Q: The target is a DUF2190 family protein from Alphaproteobacteria, possibly a single domain of it.

Target sequence: MLVGSIFGVAEGAAAIGETAVIRLVGVFSLPKAPSQAWTVGQTIYWDAANSRTTNVLTGNTRIGIATQAVAGGAGDTTGIVRLNGGAT

Starting nanobody binder: QVQLVESGGGLVQAGGSLRLSCAVSGRSSSFPAVGWFRQAPGKEREFVATIFWYIDMTLYADSVKGRFTISRDTAKNMVFLQMNSLKIEDTALYYCAVLSRSPEEDIRRESAYAYWGQGTQVTVSS

In silico complex, binder last:
Amino acid sequence: MLVGSIFGVAEGAAAIGETAVIRLVGVFSLPKAPSQAWTVGQTIYWDAANSRTTNVLTGNTRIGIATQAVAGGAGDTTGIVRLNGGAT
Amino acid sequence: QVQLVESGGGLVQAGGSLRLSCAVSGRSSSFPAVGWFRQAPGKEREFVATIFWYIDMTLYADSVKGRFTISRDTAKNMVFLQMNSLKIEDTALYYCAVLSRSPEEDIRRESAYAYWGQGTQVTVSS
């Protein structure tokens, strides 16, 4: 809770106070690429070819951020993502 | 509240195609996504596909990937499921549903969805 602070304390969302046009879609549990660790606030992309989330930019579409860390095991195939409301 | 009405079901021969429609009415401007589920006799309702309303994201069950395409017309508040290369195993009652704004479960689980249509029957014959 950062009430009364002008610090830009952001947990992976450093410009939140500046983003009046970003619309949050919600927080969802989604399929995730295996063997890929996530950190809180990491940018998450959608891999349409495999119907899963990934932290890899190349060939994928940005959809939001990770809200919880995930281990990088082969069985770690679900992740929790805060989806943005899309671009104008 | 939100009401959903499916249409476009019917009898089709294996290898054929059908296009299902889902009309969403009520307070539809605030829902995050619309999904399709199906239920064969004696089985639990299973996930087919979901399309998000405000981001370019679609999700498919492995069993339909490459054969089914979900799409939407936001001006008409409609969602469509184009089903190609139909198999006998695709025979089911197909439901559309609106994703809850704060689901507690994986969006492939039916418990993540708040409002449901009554379903449209798809029967695939050999």

Where is the site?

A: Mostly on the target's strands, around Val25, Phe28 to Pro31, Trp46 and Leu83, facing the binder's CDR loops. Numbering is sequential along each chain, not an antibody scheme. All structures and effects on binding here come from computer models, not measurements.

Q: The first candidate changes the binder's arginine 101 to alanine and arginine 108 to histidine. What happens?

A: It is expected to be a weaker binder. In CDR3, position 101 gives up a marginal contact, while His108 still meets target Pro31. Binder Ile107 loses its backbone hydrogen bond to target Ser29, suggesting a less secure loop.

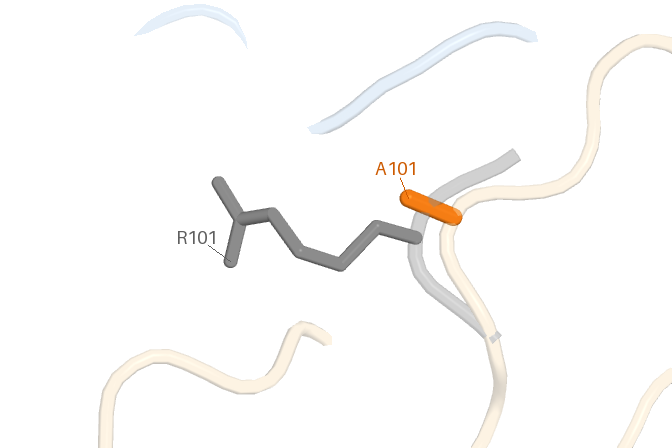
Arginine 101 to alanine, with the old binder overlaid on the new pose and no target residue near enough to draw; close-ups show old side chains gray, new ones orange and target residues blue. In every panel, a dashed line is a polar contact in that particular model; the text goes by what most predictions agree on, which may be fewer bonds.

Q: What about isoleucine 55 to valine with aspartate 106 to threonine?

A: The pair is predicted to diminish binding. In CDR2, the shorter Val55 trades target Leu83 and Gly85 for Ile63. Thr106 stays peripheral, and its neighbor Ile107 loses the bond to target Ser29.

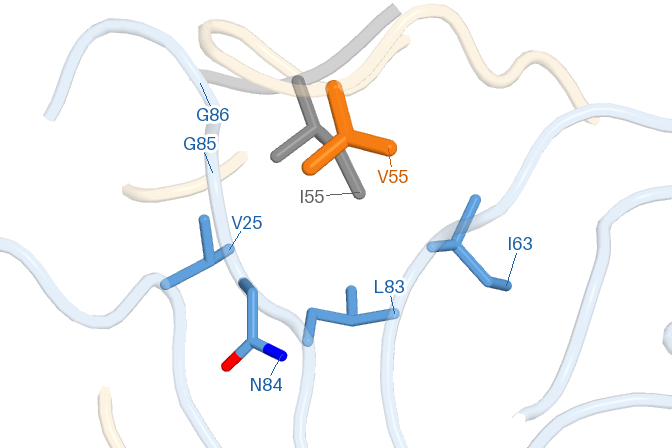
Isoleucine 55 to valine, with target Val25, Ile63, Leu83 and Gly85.

Q: And threonine 58 to serine with isoleucine 107 to asparagine?

A: This is predicted to be very harmful, and no reliable binding arrangement emerges. In the parent sequence, Thr58 makes a backbone hydrogen bond with target Trp46, and Ile107 rests against target Phe28 and Leu30. Polar asparagine may suit that greasy patch poorly.

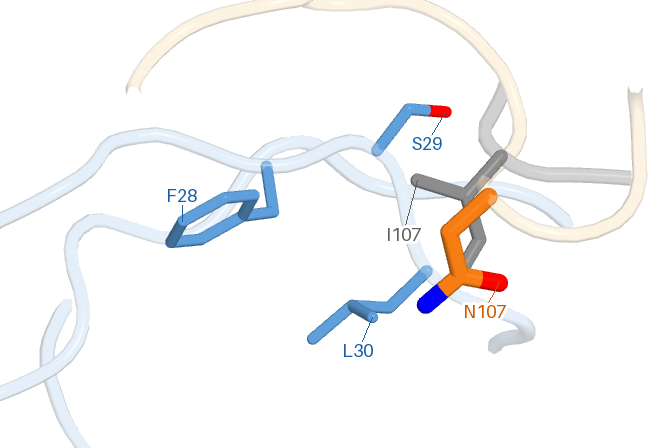
Isoleucine 107 to asparagine, with target Phe28, Ser29 and Leu30.

Q: Suppose threonine 58 to serine comes with glutamate 105 to aspartate instead?

A: That is predicted to be helpful, and the candidate becomes the parent sequence. Ser58 keeps the bond to target Trp46, Asp105 only grazes target Ser29, and binder Tyr54 gains contact with target Arg23. The contacts reveal little about which swap helps, but serine's presence here implicates Asn107 in the previous loss.

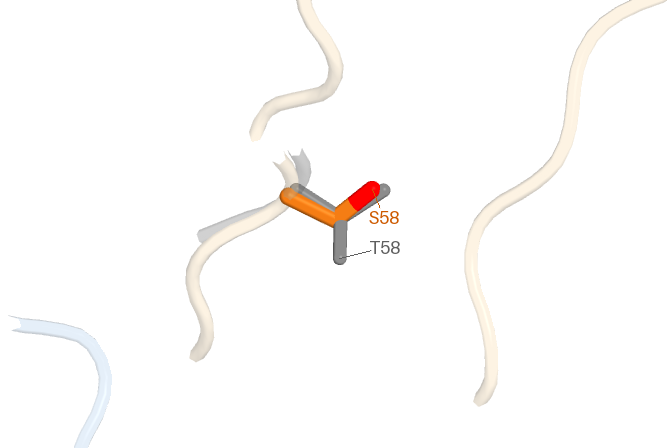
Threonine 58 to serine, with no target residue near enough to draw.

Q: How do isoleucine 55 to asparagine and leucine 99 to isoleucine fare?

A: A weaker binder is expected. Position 55 only skims the target before and after, and position 99 in CDR3 stays against target Phe28, so the contacts leave this unexplained.

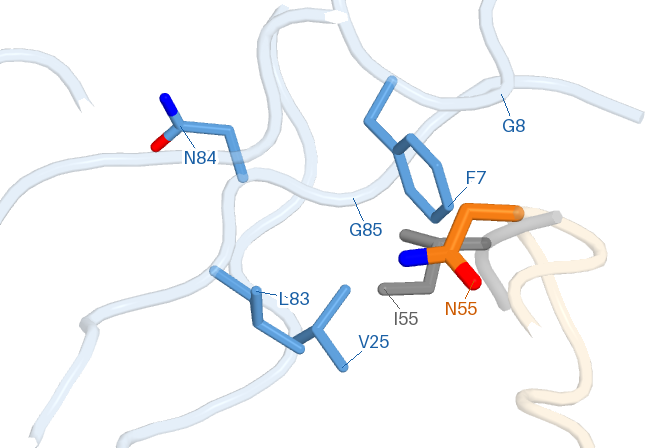
Isoleucine 55 to asparagine, with target Val25, Leu83, Asn84 and Gly85.

Q: What follows from leucine 59 to phenylalanine and proline 103 to arginine?

A: They are predicted to boost binding greatly, and both enter the parent sequence. Leu59 in CDR2 touches target Pro31 and Trp46; Phe59 keeps these and adds Leu30, Ser51, Arg52 and Thr53. Arg103 in CDR3 gives up proline's contact with target Phe28. The broad ring filling a hollow is the likelier cause, though neither swap appears alone.

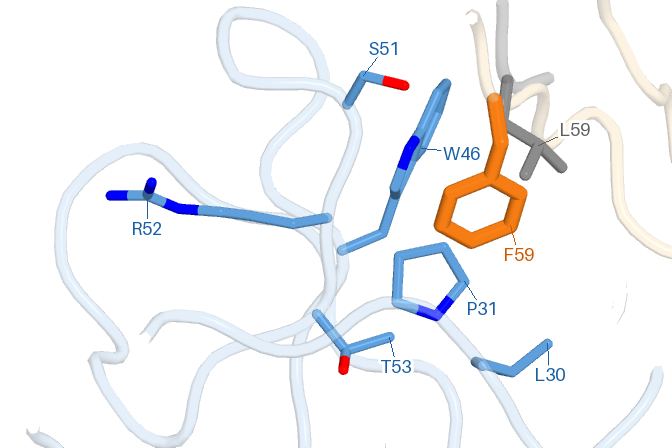
Leucine 59 to phenylalanine, with target Leu30, Pro31, Trp46, Ser51, Arg52 and Thr53.

Q: What about phenylalanine 31 to arginine and serine 58 to threonine?

A: They are predicted to be harmful. Binder position 31, in CDR1, has no lasting target contact either way. Thr58 loses the bond to target Trp46, perhaps because its extra methyl alters the local fit.

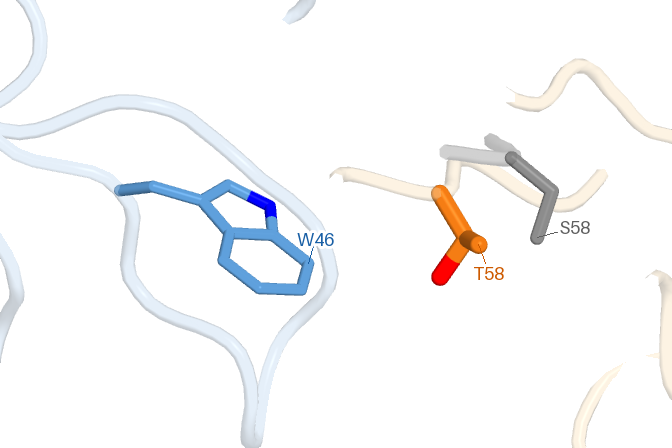
Serine 58 to threonine, with target Trp46.

Q: And serine 58 to threonine with isoleucine 107 to leucine?

A: This candidate is expected to be a much weaker binder. The bond to target Trp46 goes again. Leu107 holds target Ser29 and Pro31 but loses Leu30, as does binder Phe59. Side-chain shape seems to matter here as well as hydrophobicity.

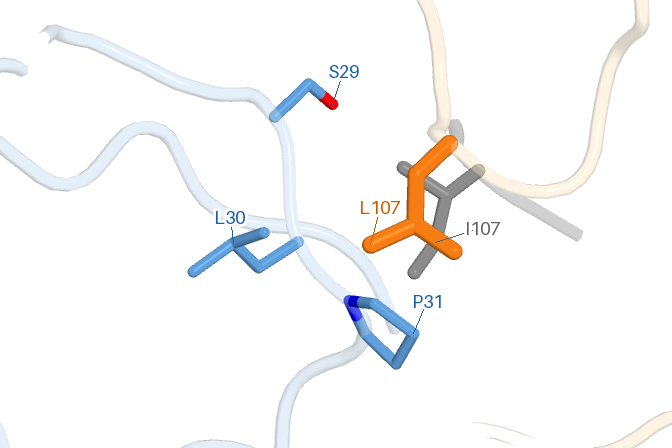
Isoleucine 107 to leucine, with target Ser29, Leu30 and Pro31.

Q: How about proline 32 to leucine with serine 58 to threonine?

A: Binding is predicted to diminish sharply. Leu32 in CDR1 still meets target Phe28, and this time Thr58 keeps its bond. However, binder Ile55 and Arg101 both let go of target Val25. Proline's rigidity may help position the neighboring loops.

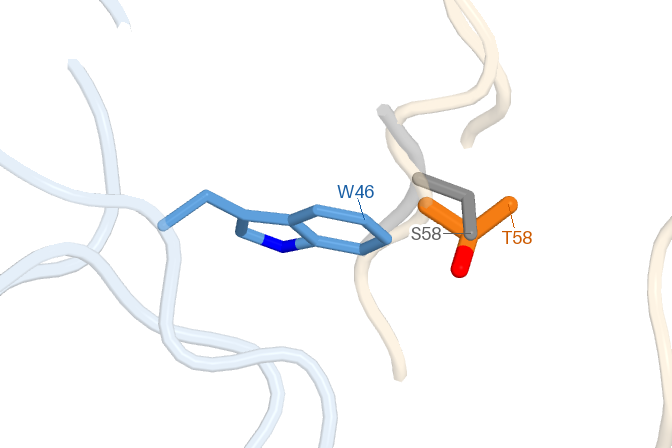
Serine 58 to threonine, with target Trp46.

Q: What happens with phenylalanine 59 to leucine and isoleucine 107 to threonine?

A: The combination is predicted to be very harmful. Leu59 retreats to target Pro31 and Trp46, and binder Ser58 and Tyr60 lose their backbone hydrogen bonds to the target. Thr107 adds a bond to target Ser29, apparently too little to compensate.

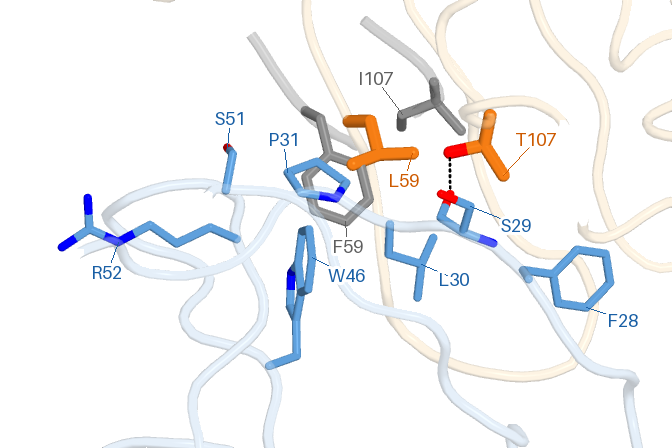
Phenylalanine 59 to leucine and isoleucine 107 to threonine, with target Phe28 to Pro31, Trp46, Ser51 and Arg52.

Q: And tyrosine 54 to methionine with aspartate 106 to histidine?

A: A far weaker binder is expected. Met54 in CDR2 loses tyrosine's contact with target Val25. His106 touches target Thr78 but lacks the hydrogen bond that aspartate makes there in the parent sequence. The binder repositions, pulling its Ile55 off target Val25, Leu83 and Gly85.

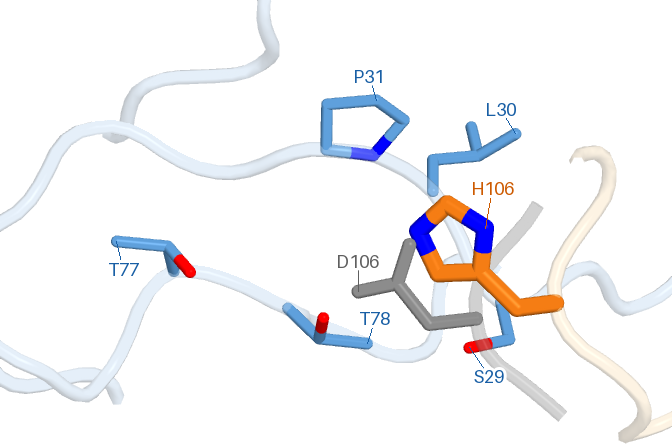
Aspartate 106 to histidine, with target Ser29, Pro31, Thr77 and Thr78.

Q: What do aspartate 105 to asparagine and isoleucine 107 to leucine do?

A: They are predicted to diminish binding greatly. The binder sits differently, with Asn105 taking over the backbone bond to target Ser29 and Leu107 moving from target Leu30 and Pro31 to Phe28. CDR3 appears to slip along the strand, and binder Pro32 and Phe52 lose target Phe28.

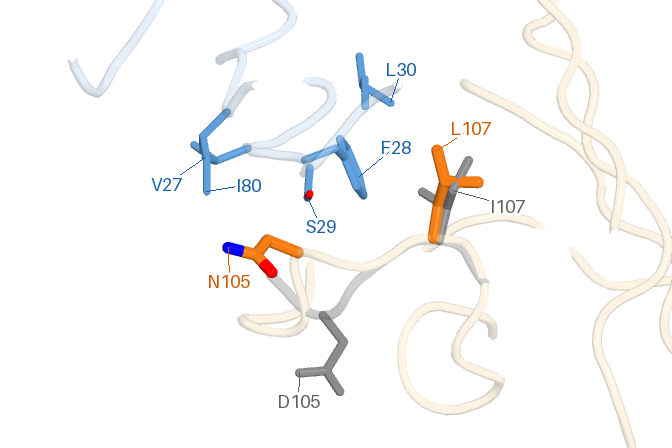
Aspartate 105 to asparagine and isoleucine 107 to leucine, with target Phe28, Ser29 and Leu30, and the old binder overlaid on the new pose.

Q: How do isoleucine 55 to leucine and arginine 108 to tyrosine compare?

A: They are predicted to be very harmful, and the binder moves. Ile55 spans target Val25 and Leu83 to Gly85, whereas Leu55 keeps only Leu83. Tyr108 loses arginine's hydrogen bonds to target Thr77 and Thr78, which probably rely on its long, flexible reach.

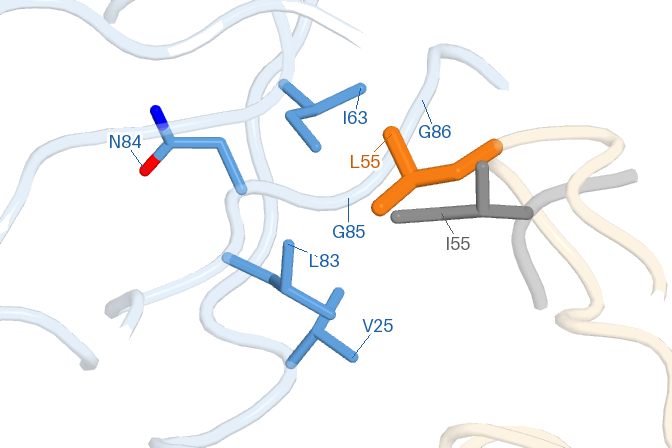
Isoleucine 55 to leucine, with target Val25, Leu83, Asn84 and Gly85.

Q: What about proline 32 to leucine with tyrosine 54 to phenylalanine?

A: This is expected to be a much weaker binder. Leu32 retains target Phe28, but Phe54 leaves target Val25, and Ile55 loses its patch as the binder reorients. Since Leu32 also features in an earlier large loss, the missing hydroxyl cannot be singled out.

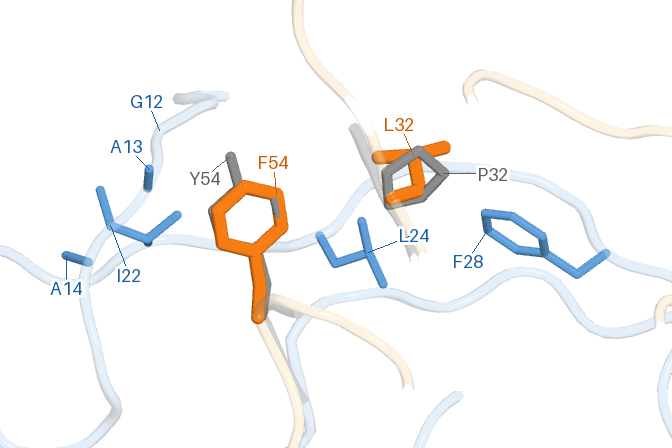
Proline 32 to leucine and tyrosine 54 to phenylalanine, with target Ala13, Leu24 and Phe28, and the old binder overlaid on the new pose.

Q: And methionine 57 to phenylalanine with serine 58 to tryptophan?

A: These CDR2 swaps are predicted to diminish binding severely, despite new contacts. Phe57 keeps target Trp46, Ile63 and Leu83 and adds Ala13 and Leu30. Trp58 abandons target Trp46 for Ala10 to Gly12. The bulk seems to displace the binder, drawing its Phe59 off target Leu30 and Pro31.

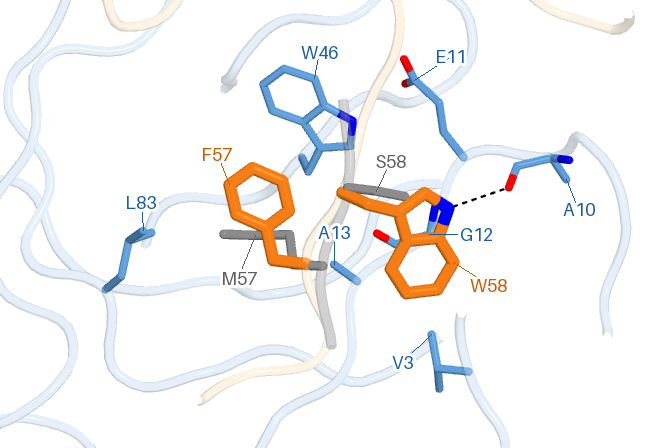
Methionine 57 to phenylalanine and serine 58 to tryptophan, with target Ala10 to Ala13, Trp46 and Leu83.

Q: What comes of serine 58 to leucine and leucine 99 to methionine?

A: The pair is predicted to be very harmful. Met99 preserves contact with target Phe28, but Leu58 loses the bond to target Trp46, and binder Ile55 slips off target Val25 and Gly85. This again suggests that position 58 is best kept small.

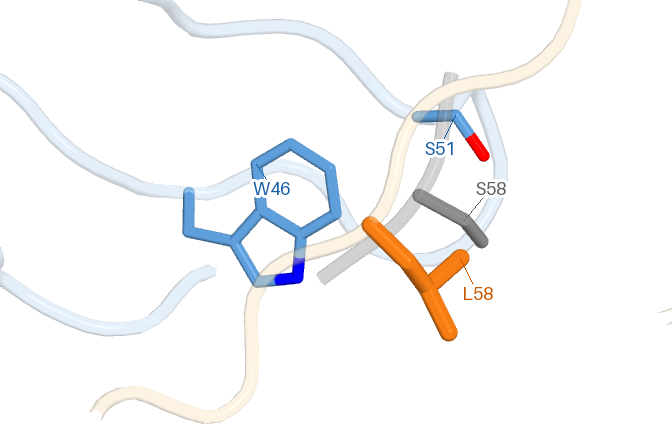
Serine 58 to leucine, with target Trp46 and Ser51.

Q: How about aspartate 106 to glutamine and isoleucine 107 to proline?

A: A much weaker binder is expected, with no dependable model of the complex. Proline lacks the backbone NH that could pair with target Ser29, and the longer, neutral glutamine may miss aspartate's bond to target Thr78.

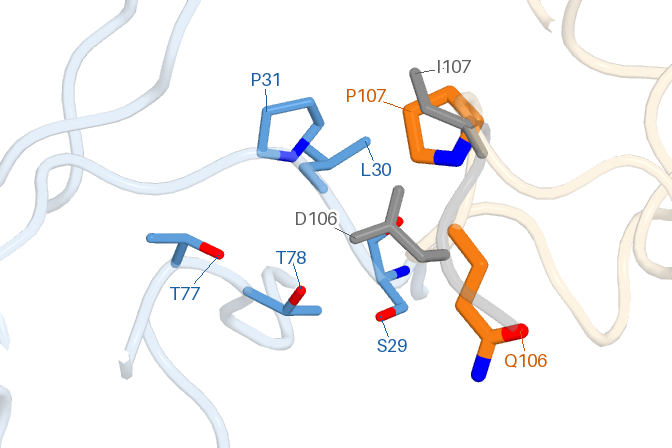
Aspartate 106 to glutamine and isoleucine 107 to proline, overlaid on the parent sequence's pose, with target Ser29, Leu30, Pro31 and Thr78.

Q: And isoleucine 55 to alanine with arginine 108 to isoleucine?

A: They are predicted to diminish binding greatly. Both positions fall out of contact and the binder resettles. Alanine is probably too short for the patch around target Leu83, and isoleucine's side chain cannot hydrogen-bond to target Thr77 or Thr78.

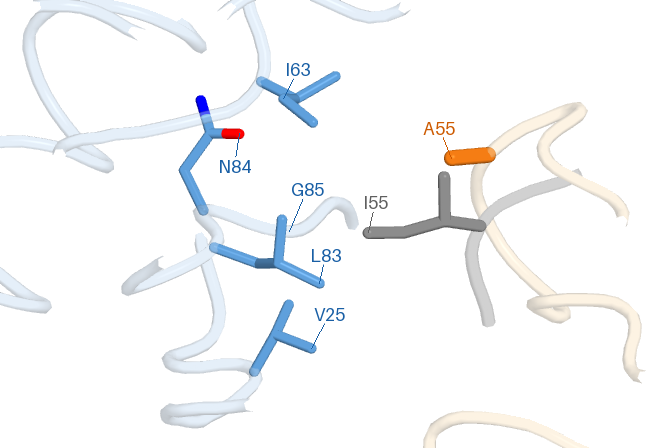
Isoleucine 55 to alanine, with target Val25, Leu83, Asn84 and Gly85.

Q: Which design is best overall?

A: The one carrying threonine 58 to serine, leucine 59 to phenylalanine, proline 103 to arginine and glutamate 105 to aspartate. It is expected to be a much stronger binder than the start, and its interface is modelled with confidence.

Final sequence: QVQLVESGGGLVQAGGSLRLSCAVSGRSSSFPAVGWFRQAPGKEREFVATIFWYIDMSFYADSVKGRFTISRDTAKNMVFLQMNSLKIEDTALYYCAVLSRSREDDIRRESAYAYWGQGTQVTVSS

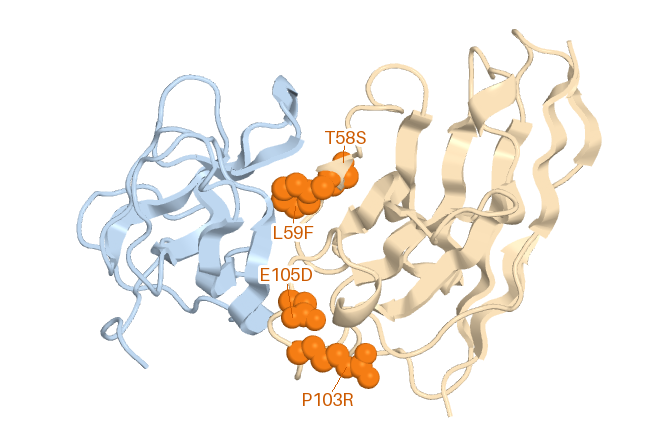
The whole final complex, with the target pale blue, the binder pale orange and side chains that differ from the start as orange spheres.

Q: What does this target want from a binder?

A: Swaps come in pairs, so individual preferences are inferences. In CDR2, the predictions favor aromatic Phe59 between target Pro31 and Trp46, small Ser58 bonded to Trp46, and a hydrophobic face of Phe52, Tyr54, Ile55 and Met57 across target Val25, Phe28, Ile63 and Leu83. Binder Pro32 and Leu99 also cover target Phe28.

In CDR3, they favor branched, hydrophobic Ile107 with its backbone bonded to target Ser29, flanked by Asp106 and Arg108 hydrogen-bonding to target Thr78. They argue against bulk at binder position 58, polar residues or proline at 107, and replacing Pro32, Ile55 or Arg108. Even leucine for isoleucine appears only in candidates predicted to bind more weakly.